# Mutations in an antibody Fv modelled against RelE

The target is the addiction module toxin RelE.

Target sequence: MLDIVQTPAFVKNYKKLQKKHYDVLKLKTVITHIVNRDEDILKTRYSDHALTGNWRGYRELHIEKNWLLVYIIIDKELTLVLIRTGSHDDIFKRNNHWQLF

Starting Fv, numbered sequentially along each chain: VH: EVQLLESGGGLVQPGGSLRLSCAASGFTFSNYLDSWVRQAPGKGLEWVSSISSSRGNTYYADSVKGRFTISRDNSKNTLYLQMNSLRAEDTAVYYCARLEAFKLNRKHSINVWGQGTTVTVSS VL: QAVLTQPASLSASPGASASLTCTLRSGVSVGANTVYWYQQKPGSPPQYLLRYLSDLLKQQGSGVPSRFSGSKDASANAGILLISGLQSEDEADYYCMISPPDPSVFGGGTKLTVL

Backbone model:
């Protein structure tokens, strides 16, 4: 099983989703698919794909239409790093540069 | 505290085989990546192979694929490297190393190296 | 083309700073790779110094002084090891490493001389 690391930004995002009464069980379900490496499900159900540009090497998926998860797997699949979650605007427009995560 | 000790090095003829062992003492609570890294005389470090504790996935440098096999016996807390079809360019000090998975709430990780065991491939 | 390129040598004075670079080949992004740094003195195994993915995702090795720090120069696609307040015992070989799924790669090493 992968070790999971949550960034400070992800923790803030998660708390915001809880206060807004999002169904955070959907997020936990997707994380379980990532940990199990269910790549077909991630691609077909959640539109999992590689990011480009400043986010090159990171991956993004859609839990719902406007609910994203950004993550990366490092150290030969040893660690899953949960980077950010929330709406597209919350994730990208306010933080255009990764040097802040 | 984890300590690593390599053994099994020696002199072997080209085409021969050798099995290296790396005994780990102490306990690692998180997942880890065990690796073999070699250093030829007067040269830099070369990664050889890794095995993960999480899924047991194995990884090999192109220079050793098909000839070397990494494995692990968890009951003995021991890492192995089976080296077959040895060549002169495999001559090196072989280190084992353990990398503990990244943890944000720790200020340091365990990244421990053994003292090395010498493999000489010569006629 | 080597995946990681380090200058073969670097000299600096005691008390000064040394900036050791580790440049990744085109097509391999420094931003997506944790850069590991190791110190090796003659006759000894390598010693882990630190790893750096980002300012919020980094770790110092046990007992490694805070004058050793990691960073990245994204425009140069490079990892950086900064050693400030150089001391004579910092004279050593320094290796960088990245560990993508396949393969892991070391740089060729930099011999740091403290004069």
């Amino acid at each position: 099983m992968l070790d999971i690391v949550q960034t400070p930004a992800f923790v803030k995002n998660y708390k915001k989703l809880q206060k807004k009464h999002y169904d955070v069980l959907k997020l936990k379900t997707v994380i379980t698919h990532i940990v199990n490496r269910d790549e077909d499900i991630l691609k077909t159900r959640y539109s999992d794909h590689a990011l480009t540009g400043n986010w090159r090497g990171y991956r993004e998926l859609h839990i719902e239409k406007n609910w994203l998860l950004v993550y990366i797997i490092i150290d030969k699949e040893l660690t899953l790093v949960l980077i950010r979650t929330g709406s597209h605007d919350d994730i990208f427009k306010r933080n255009n540069h990764w040097q802040l995560f | 505290e984890v300590q690593l000790l390599e053994s099994g090095g020696g002199l072997v003829q080209p085409g021969g085989s050798l099995r290296l062992s790396c005994a780990a003492s102490g306990f690692t609570f998180s997942n880890y990546l065990d690796s073999w890294v070699r250093q030829a005389p007067g040269k830099g470090l070369e990664w050889v192979s890794s095995i993960s504790s999480s899924r047991g996935n194995t990884y090999y440098a192109d220079s050793v694929k098909g000839r070397f096999t990494i494995s692990r016996d968890n009951s003995k807390n021991t890492l192995y490297l089976q080296m077959n079809s040895l060549r002169a360019e495999d001559t090196a000090v072989y280190y084992c190393a353990r990398l503990e998975a990244f943890k944000l709430n720790r200020k340091h990780s365990i990244n421990v190296w053994g003292q090395g065991t010498t493999v000489t491939v010569s006629s | 083309q080597a995946v990681l390129t380090q200058p073969a040598s670097l000299s600096a004075s005691p008390g000064a700073s040394a900036s050791l670079t580790c440049t990744l080949r085109s097509g391999v992004s420094v931003g997506a790779n944790t850069v590991y740094w190791y110190q090796q003195k003659p006759g000894s195994p390598p010693q882990y110094l630190l790893r750096y993915l980002s300012d919020l995702l980094k770790q110092q090795g046990s007992g490694v002084p805070s004058r050793f720090s990691g960073s990245k120069d994204a425009s140069a696609n490079a990892g950086i090891l900064l050693i400030s307040g150089l001391q004579s015992e910092d004279e050593a070989d320094y290796y960088c490493m990245i560990s993508p799924p396949d393969p892991s790669v070391f740089g060729g090493g930099t011999k740091l001389t403290v004069l």

All structures and binding effects described here are computational predictions, and none has been measured.

## VL loops and the VH CDR-H2 loop

The first mutant is VL P100W+S104Q, in CDR-L3. Both original residues hydrogen-bond to target Lys76, the proline through its backbone. When these mutations are put into the binder, predicted affinity falls, and the starting design is kept. No reliable pose emerges, so disruption of the bonds to target Lys76 is only a plausible explanation.

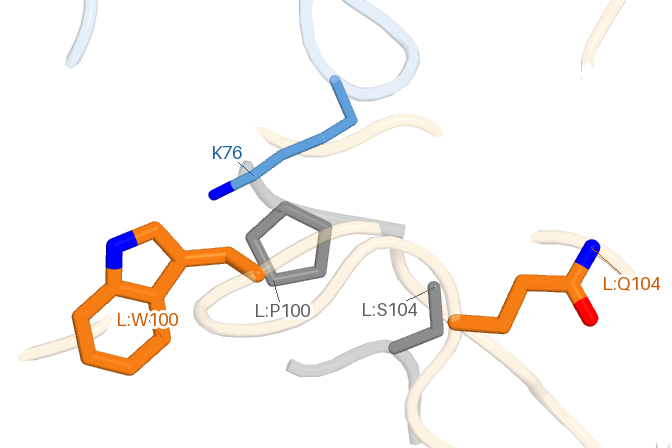
VL P100W+S104Q beside target Lys76, with old side chains in gray, new ones in orange and target residues in blue. In every panel, a dashed line is a polar contact in that particular model; the text follows the consensus of the predictions, so the two can differ.

In VL A32V+S99P, the original alanine rests against target Gly57, and the serine grazes target Asp75 and Lys76. Introduced together, the mutations are a large setback for predicted binding. The new contacts are uncertain. Valine may crowd a close approach to the target backbone, or proline may distort CDR-L3.

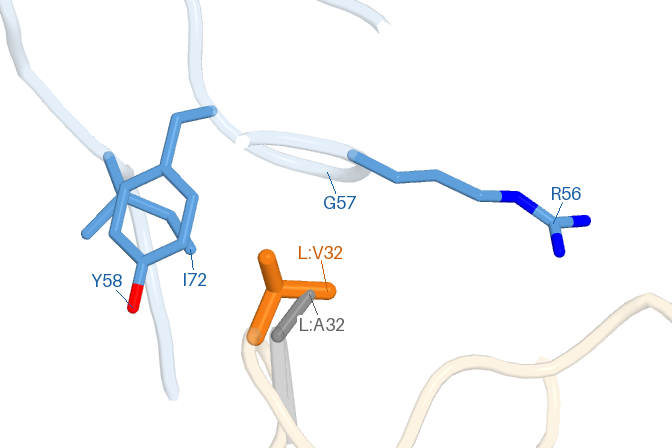
VL A32V, overlaid on the earlier pose, with target Arg56, Gly57, Tyr58 and Ile72.

VL T34W+S54W replaces a threonine lightly touching target Ile74 and Asp75, and a serine that lies against target Phe101 and hydrogen-bonds to its backbone. This mutant is predicted to be a much weaker binder than the best design so far. It cannot be placed with confidence, but either indole could be too bulky for a site that held a small hydroxyl side chain.

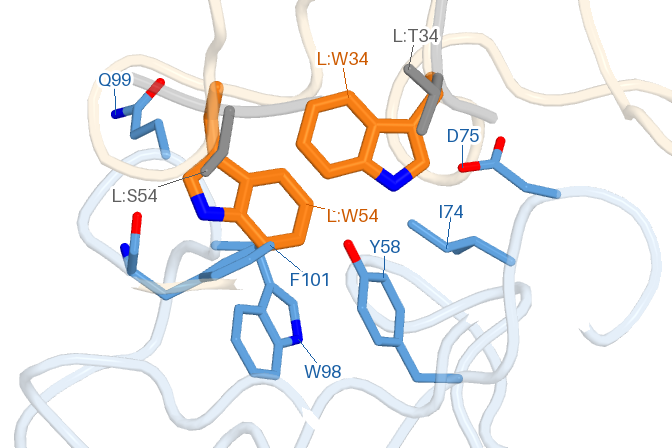
VL T34W+S54W, overlaid on the earlier pose, with target Tyr58, Ile74, Asp75, Trp98 and Phe101.

VH R55G + VL L53K alters both chains. The arginine hydrogen-bonds to the backbone of target Asn36 and leans on target Arg37, while the leucine just reaches target Tyr58. The mutant is expected to bind far worse. Without a dependable pose, loss of the arginine contacts and a new charge near hydrophobic target residues both remain possible causes.

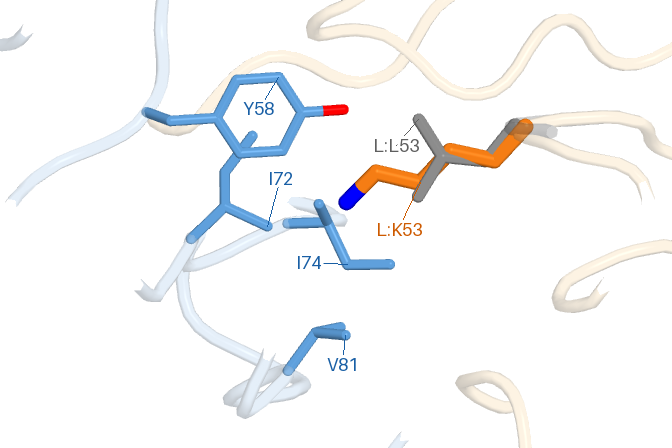
VL L53K, overlaid on the earlier pose, with target Tyr58, Ile72, Ile74 and Val81.

VL S54I+D55E changes neighbors in CDR-L2: the serine bonded to the backbone of target Phe101, and an aspartate in marginal contact with target Gln99. For this mutant, modelled binding deteriorates sharply, and its placement is unresolved. Isoleucine, like tryptophan, lacks the serine hydroxyl, which may matter here, although neither substitution is tested alone.

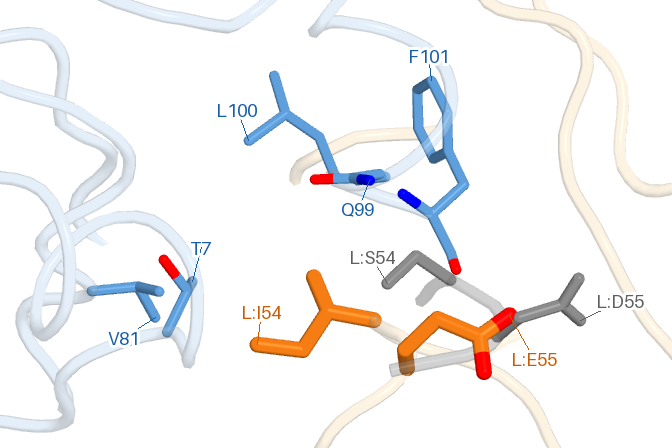
VL S54I+D55E with target Thr7, Val81, Gln99, Leu100 and Phe101.

## VH CDR-H3 and CDR-H2

VH L99Y+A101E lies in CDR-H3, where the leucine brushes target Asp75 and Leu78 and the alanine sits against target Asp3 and Leu78. With this pair in the binder, computed affinity drops steeply. No trustworthy complex is obtained. Glutamate might be repelled by target Asp3, and tyrosine might not fit the space left by leucine.

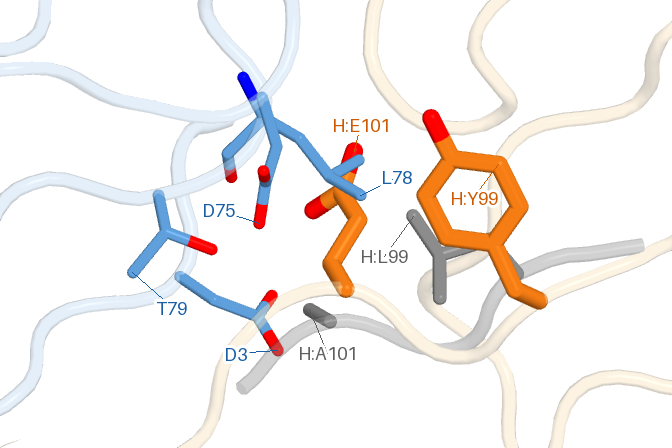
VH L99Y+A101E, overlaid on the earlier pose, with target Asp3, Asp75, Leu78 and Thr79.

VH F102S removes an aromatic ring that makes only glancing contact with target Val5 and Thr79. On its own, the mutation is a major setback for predicted binding and leaves the pose undetermined. Such slight contacts do not explain the size of the effect. The ring may support the shape of CDR-H3 or cover nonpolar surface.

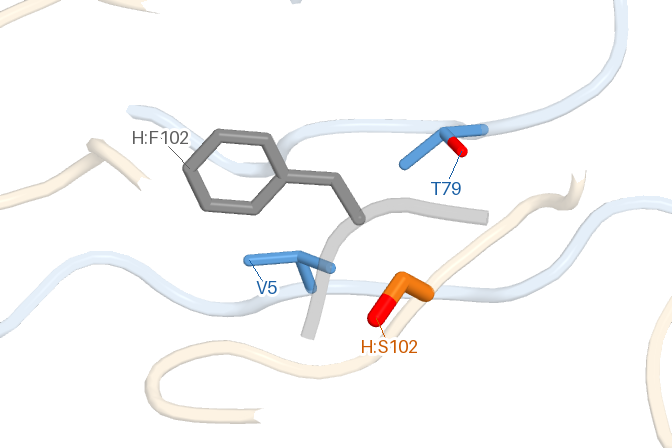
VH F102S with target Val5 and Thr79.

VH R55G is next made singly, removing the side chain of the residue that contacts target Asn36 and Arg37. The mutant is modelled as a far weaker binder than the best design so far, which is still the starting Fv. Its pose is unreliable, but this mutation evidently suffices for a large predicted loss without VL L53K. Glycine probably sacrifices contacts and may also loosen CDR-H2.

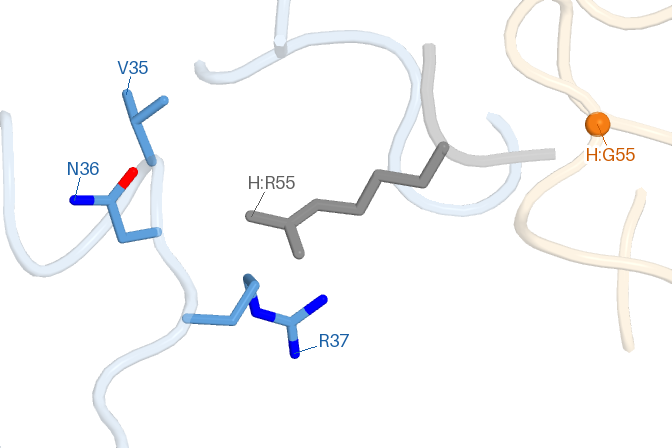
VH R55G, overlaid on the earlier pose, with target Val35, Asn36 and Arg37.

VH S52N+S54R changes two serines in the same loop. VH Ser52 has no persistent target contact, and VH Ser54 lies against target Met1. The mutant is predicted to bind better and becomes the best design so far.

VH Asn52 hydrogen-bonds to the backbone of target Lys76 and Glu77, and VH Arg54 forms a salt bridge with target Asp3. Nearby, VH Arg55 pairs with target Glu77, and VH Asn31 gains packing and a backbone hydrogen bond at target Leu78, although VL Arg51 loses its salt bridge to target Asp75. The longer side chains appear to reach polar groups that the serines could not, but their separate contributions are unknown.

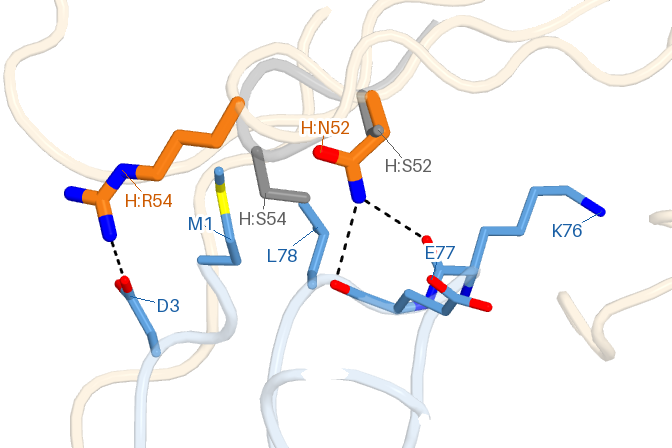
VH S52N+S54R with target Met1, Asp3, Lys76, Glu77 and Leu78.

## The target surface from Ile72 to Leu78

VL V28I+L53F is made on this new background. The valine has no stable contact with RelE, and the leucine now rests on target Ile74. For this mutant, predicted binding improves, and both mutations are carried forward.

VL Phe53 spans target Ile72, Ile74 and Phe101, while VL Leu56 loses its contact with that phenylalanine. VL Ile28 still makes no lasting target contact. Broader coverage of a hydrophobic patch by the ring is the likelier explanation, though an indirect effect of the isoleucine cannot be excluded.

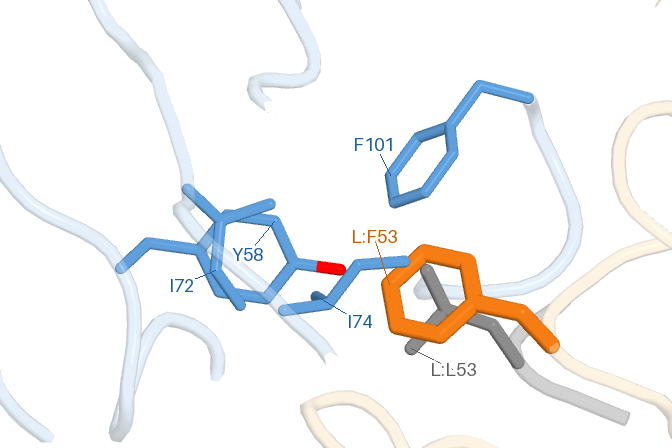
VL L53F with target Tyr58, Ile72, Ile74 and Phe101.

VH L99Q + VL S99G replaces a leucine now packed against target Leu78 and a serine at the fringe of target Asp75 and Lys76. When both enter the binder, predicted affinity falls a long way, and the pair is set aside. The glutamine only skims target Asp75 and Leu78, and the glycine scarcely meets target Lys76. VH Asn52 and Arg55 lose their bonds to target Glu77, although VH gains contacts with target Met1 and Asp3. Poorer nonpolar packing or a more flexible CDR-L3 may shift the grip on this loop.

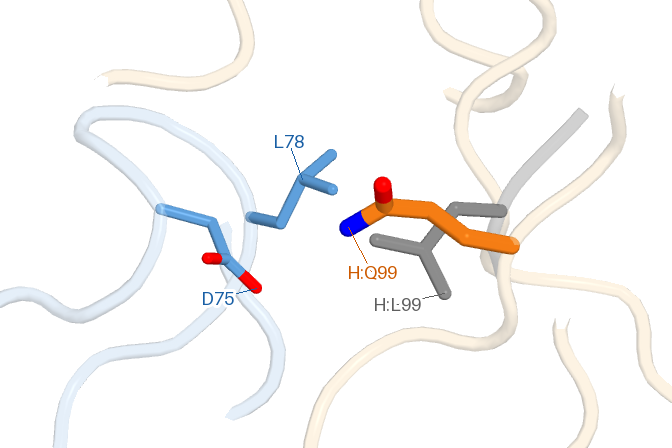
VH L99Q with target Asp75 and Leu78.

VL P100Y exchanges the proline whose backbone hydrogen-bonds to target Lys76. Introduced alone, it is a severe setback for computed binding. The tyrosine finds no steady partner on RelE, and VH Leu99 loses its packing against target Leu78, although the salt bridge from VL Arg51 to target Asp75 returns. Proline probably holds the backbone in position for bonding, which would also fit the earlier mutant containing VL P100W.

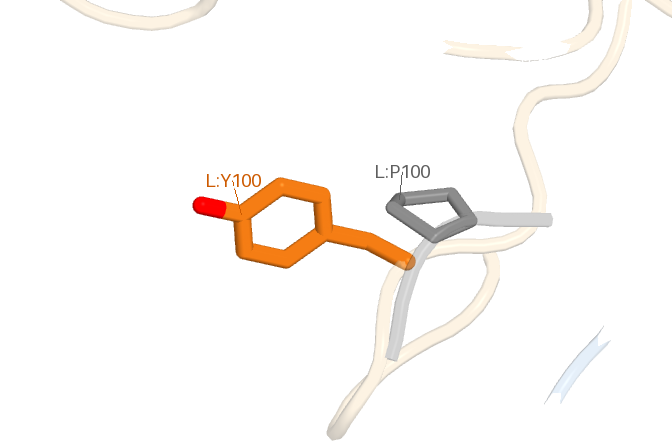
VL P100Y, with no target residue near enough to be drawn.

## VL CDR-L1 and the surrounding interface

VL G31L adds a side chain to a glycine that makes a backbone hydrogen bond with target Tyr58. This mutant is predicted to be a stronger binder than the best design so far, and the mutation is retained. VL Leu31 keeps the hydrogen bond and reaches target Trp98, while VL Ala32 gains contact with target Tyr58. The benefit probably comes from burying more nonpolar surface while preserving the existing bond.

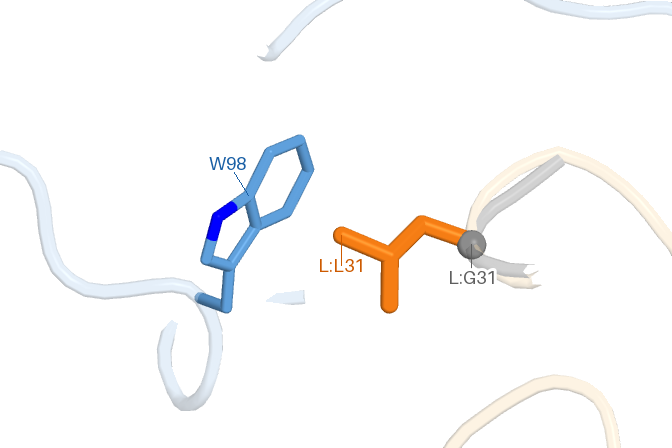
VL G31L with target Trp98.

VH L99W + VL F53Y alters the leucine against target Leu78 and the phenylalanine against target Ile72 and Ile74. The mutant is expected to bind much worse and is not kept. The tyrosine retains both isoleucine contacts, but the tryptophan hardly reaches target Leu78, and VL Ala32 loses its packing against target Tyr58. Tryptophan may fit poorly, or the added hydroxyl may be costly to bury. Every replacement of VH Leu99 accompanies a large predicted loss, though always alongside another mutation.

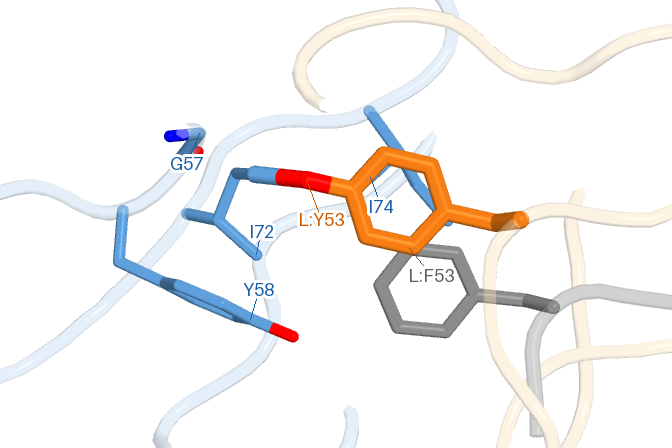
VL F53Y with target Gly57, Tyr58, Ile72 and Ile74.

VL T34I replaces a threonine that, in the best design so far, hydrogen-bonds to target Asp75. For this mutant, predicted binding weakens, so threonine stays. The isoleucine settles against target Ile74, while VH Phe102 and VL Phe53 lose their contacts with that residue and VH Leu99 loses its hold on target Leu78. The mutation appears to give up a hydrogen bond only to compete for surface that is already covered.

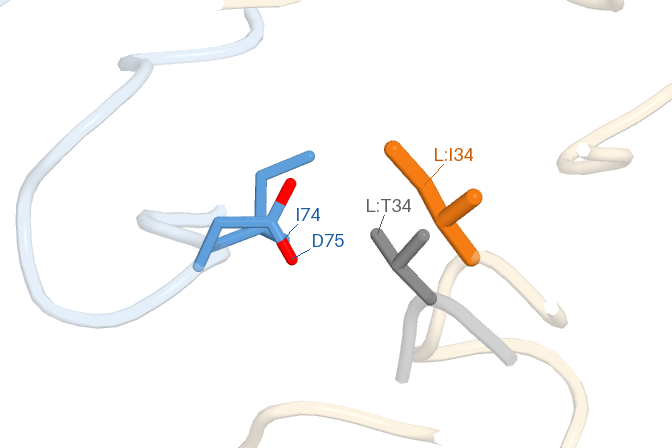
VL T34I with target Ile74 and Asp75.

## The complete interface

The best design overall carries VH S52N+S54R and VL V28I+G31L+L53F. It is predicted to bind far better than the starting Fv, and its interface is modelled with confidence.

Final Fv: VH: EVQLLESGGGLVQPGGSLRLSCAASGFTFSNYLDSWVRQAPGKGLEWVSSINSRRGNTYYADSVKGRFTISRDNSKNTLYLQMNSLRAEDTAVYYCARLEAFKLNRKHSINVWGQGTTVTVSS VL: QAVLTQPASLSASPGASASLTCTLRSGISVLANTVYWYQQKPGSPPQYLLRYFSDLLKQQGSGVPSRFSGSKDASANAGILLISGLQSEDEADYYCMISPPDPSVFGGGTKLTVL

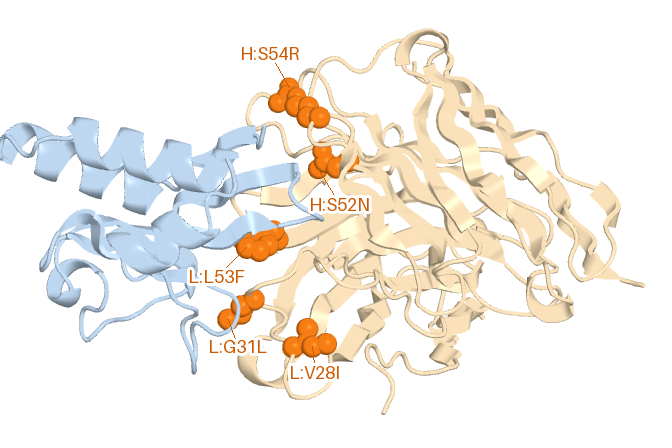
The final complex, with the target in pale blue, the binder in pale orange and side chains that differ from the start as orange spheres.

The predictions favor a binder that surrounds the target loop from Asp75 to Glu77 with polar partners. VL Thr34 and Tyr36 hydrogen-bond to target Asp75, and VL Ser104 and the VL Pro100 backbone to target Lys76. VH Asn52 and Tyr59 engage the loop's backbone, while VH Leu33, Trp47 and Ser50 enclose the lysine. Long, positively charged side chains at VH positions 54 and 55 suit target Asp3 and Glu77.

Around this center, the models favor well-fitted nonpolar residues: VH Leu99 and the small VH Ala101 at target Leu78, VH Phe102 at target Ile74, VL Phe53 across target Ile72 and Ile74, and VL Leu31 at target Trp98.

Single mutations argue most directly against removing the side chain of VH Arg55 or the ring of VH Phe102, putting a large aromatic residue in place of VL Pro100, or making VL Thr34 hydrophobic. With less certainty, the paired mutations argue for keeping VH Leu99 and VL Ser99, leaving VL positions 32 and 54 small, and avoiding negative charge at VH position 101, beside target Asp3.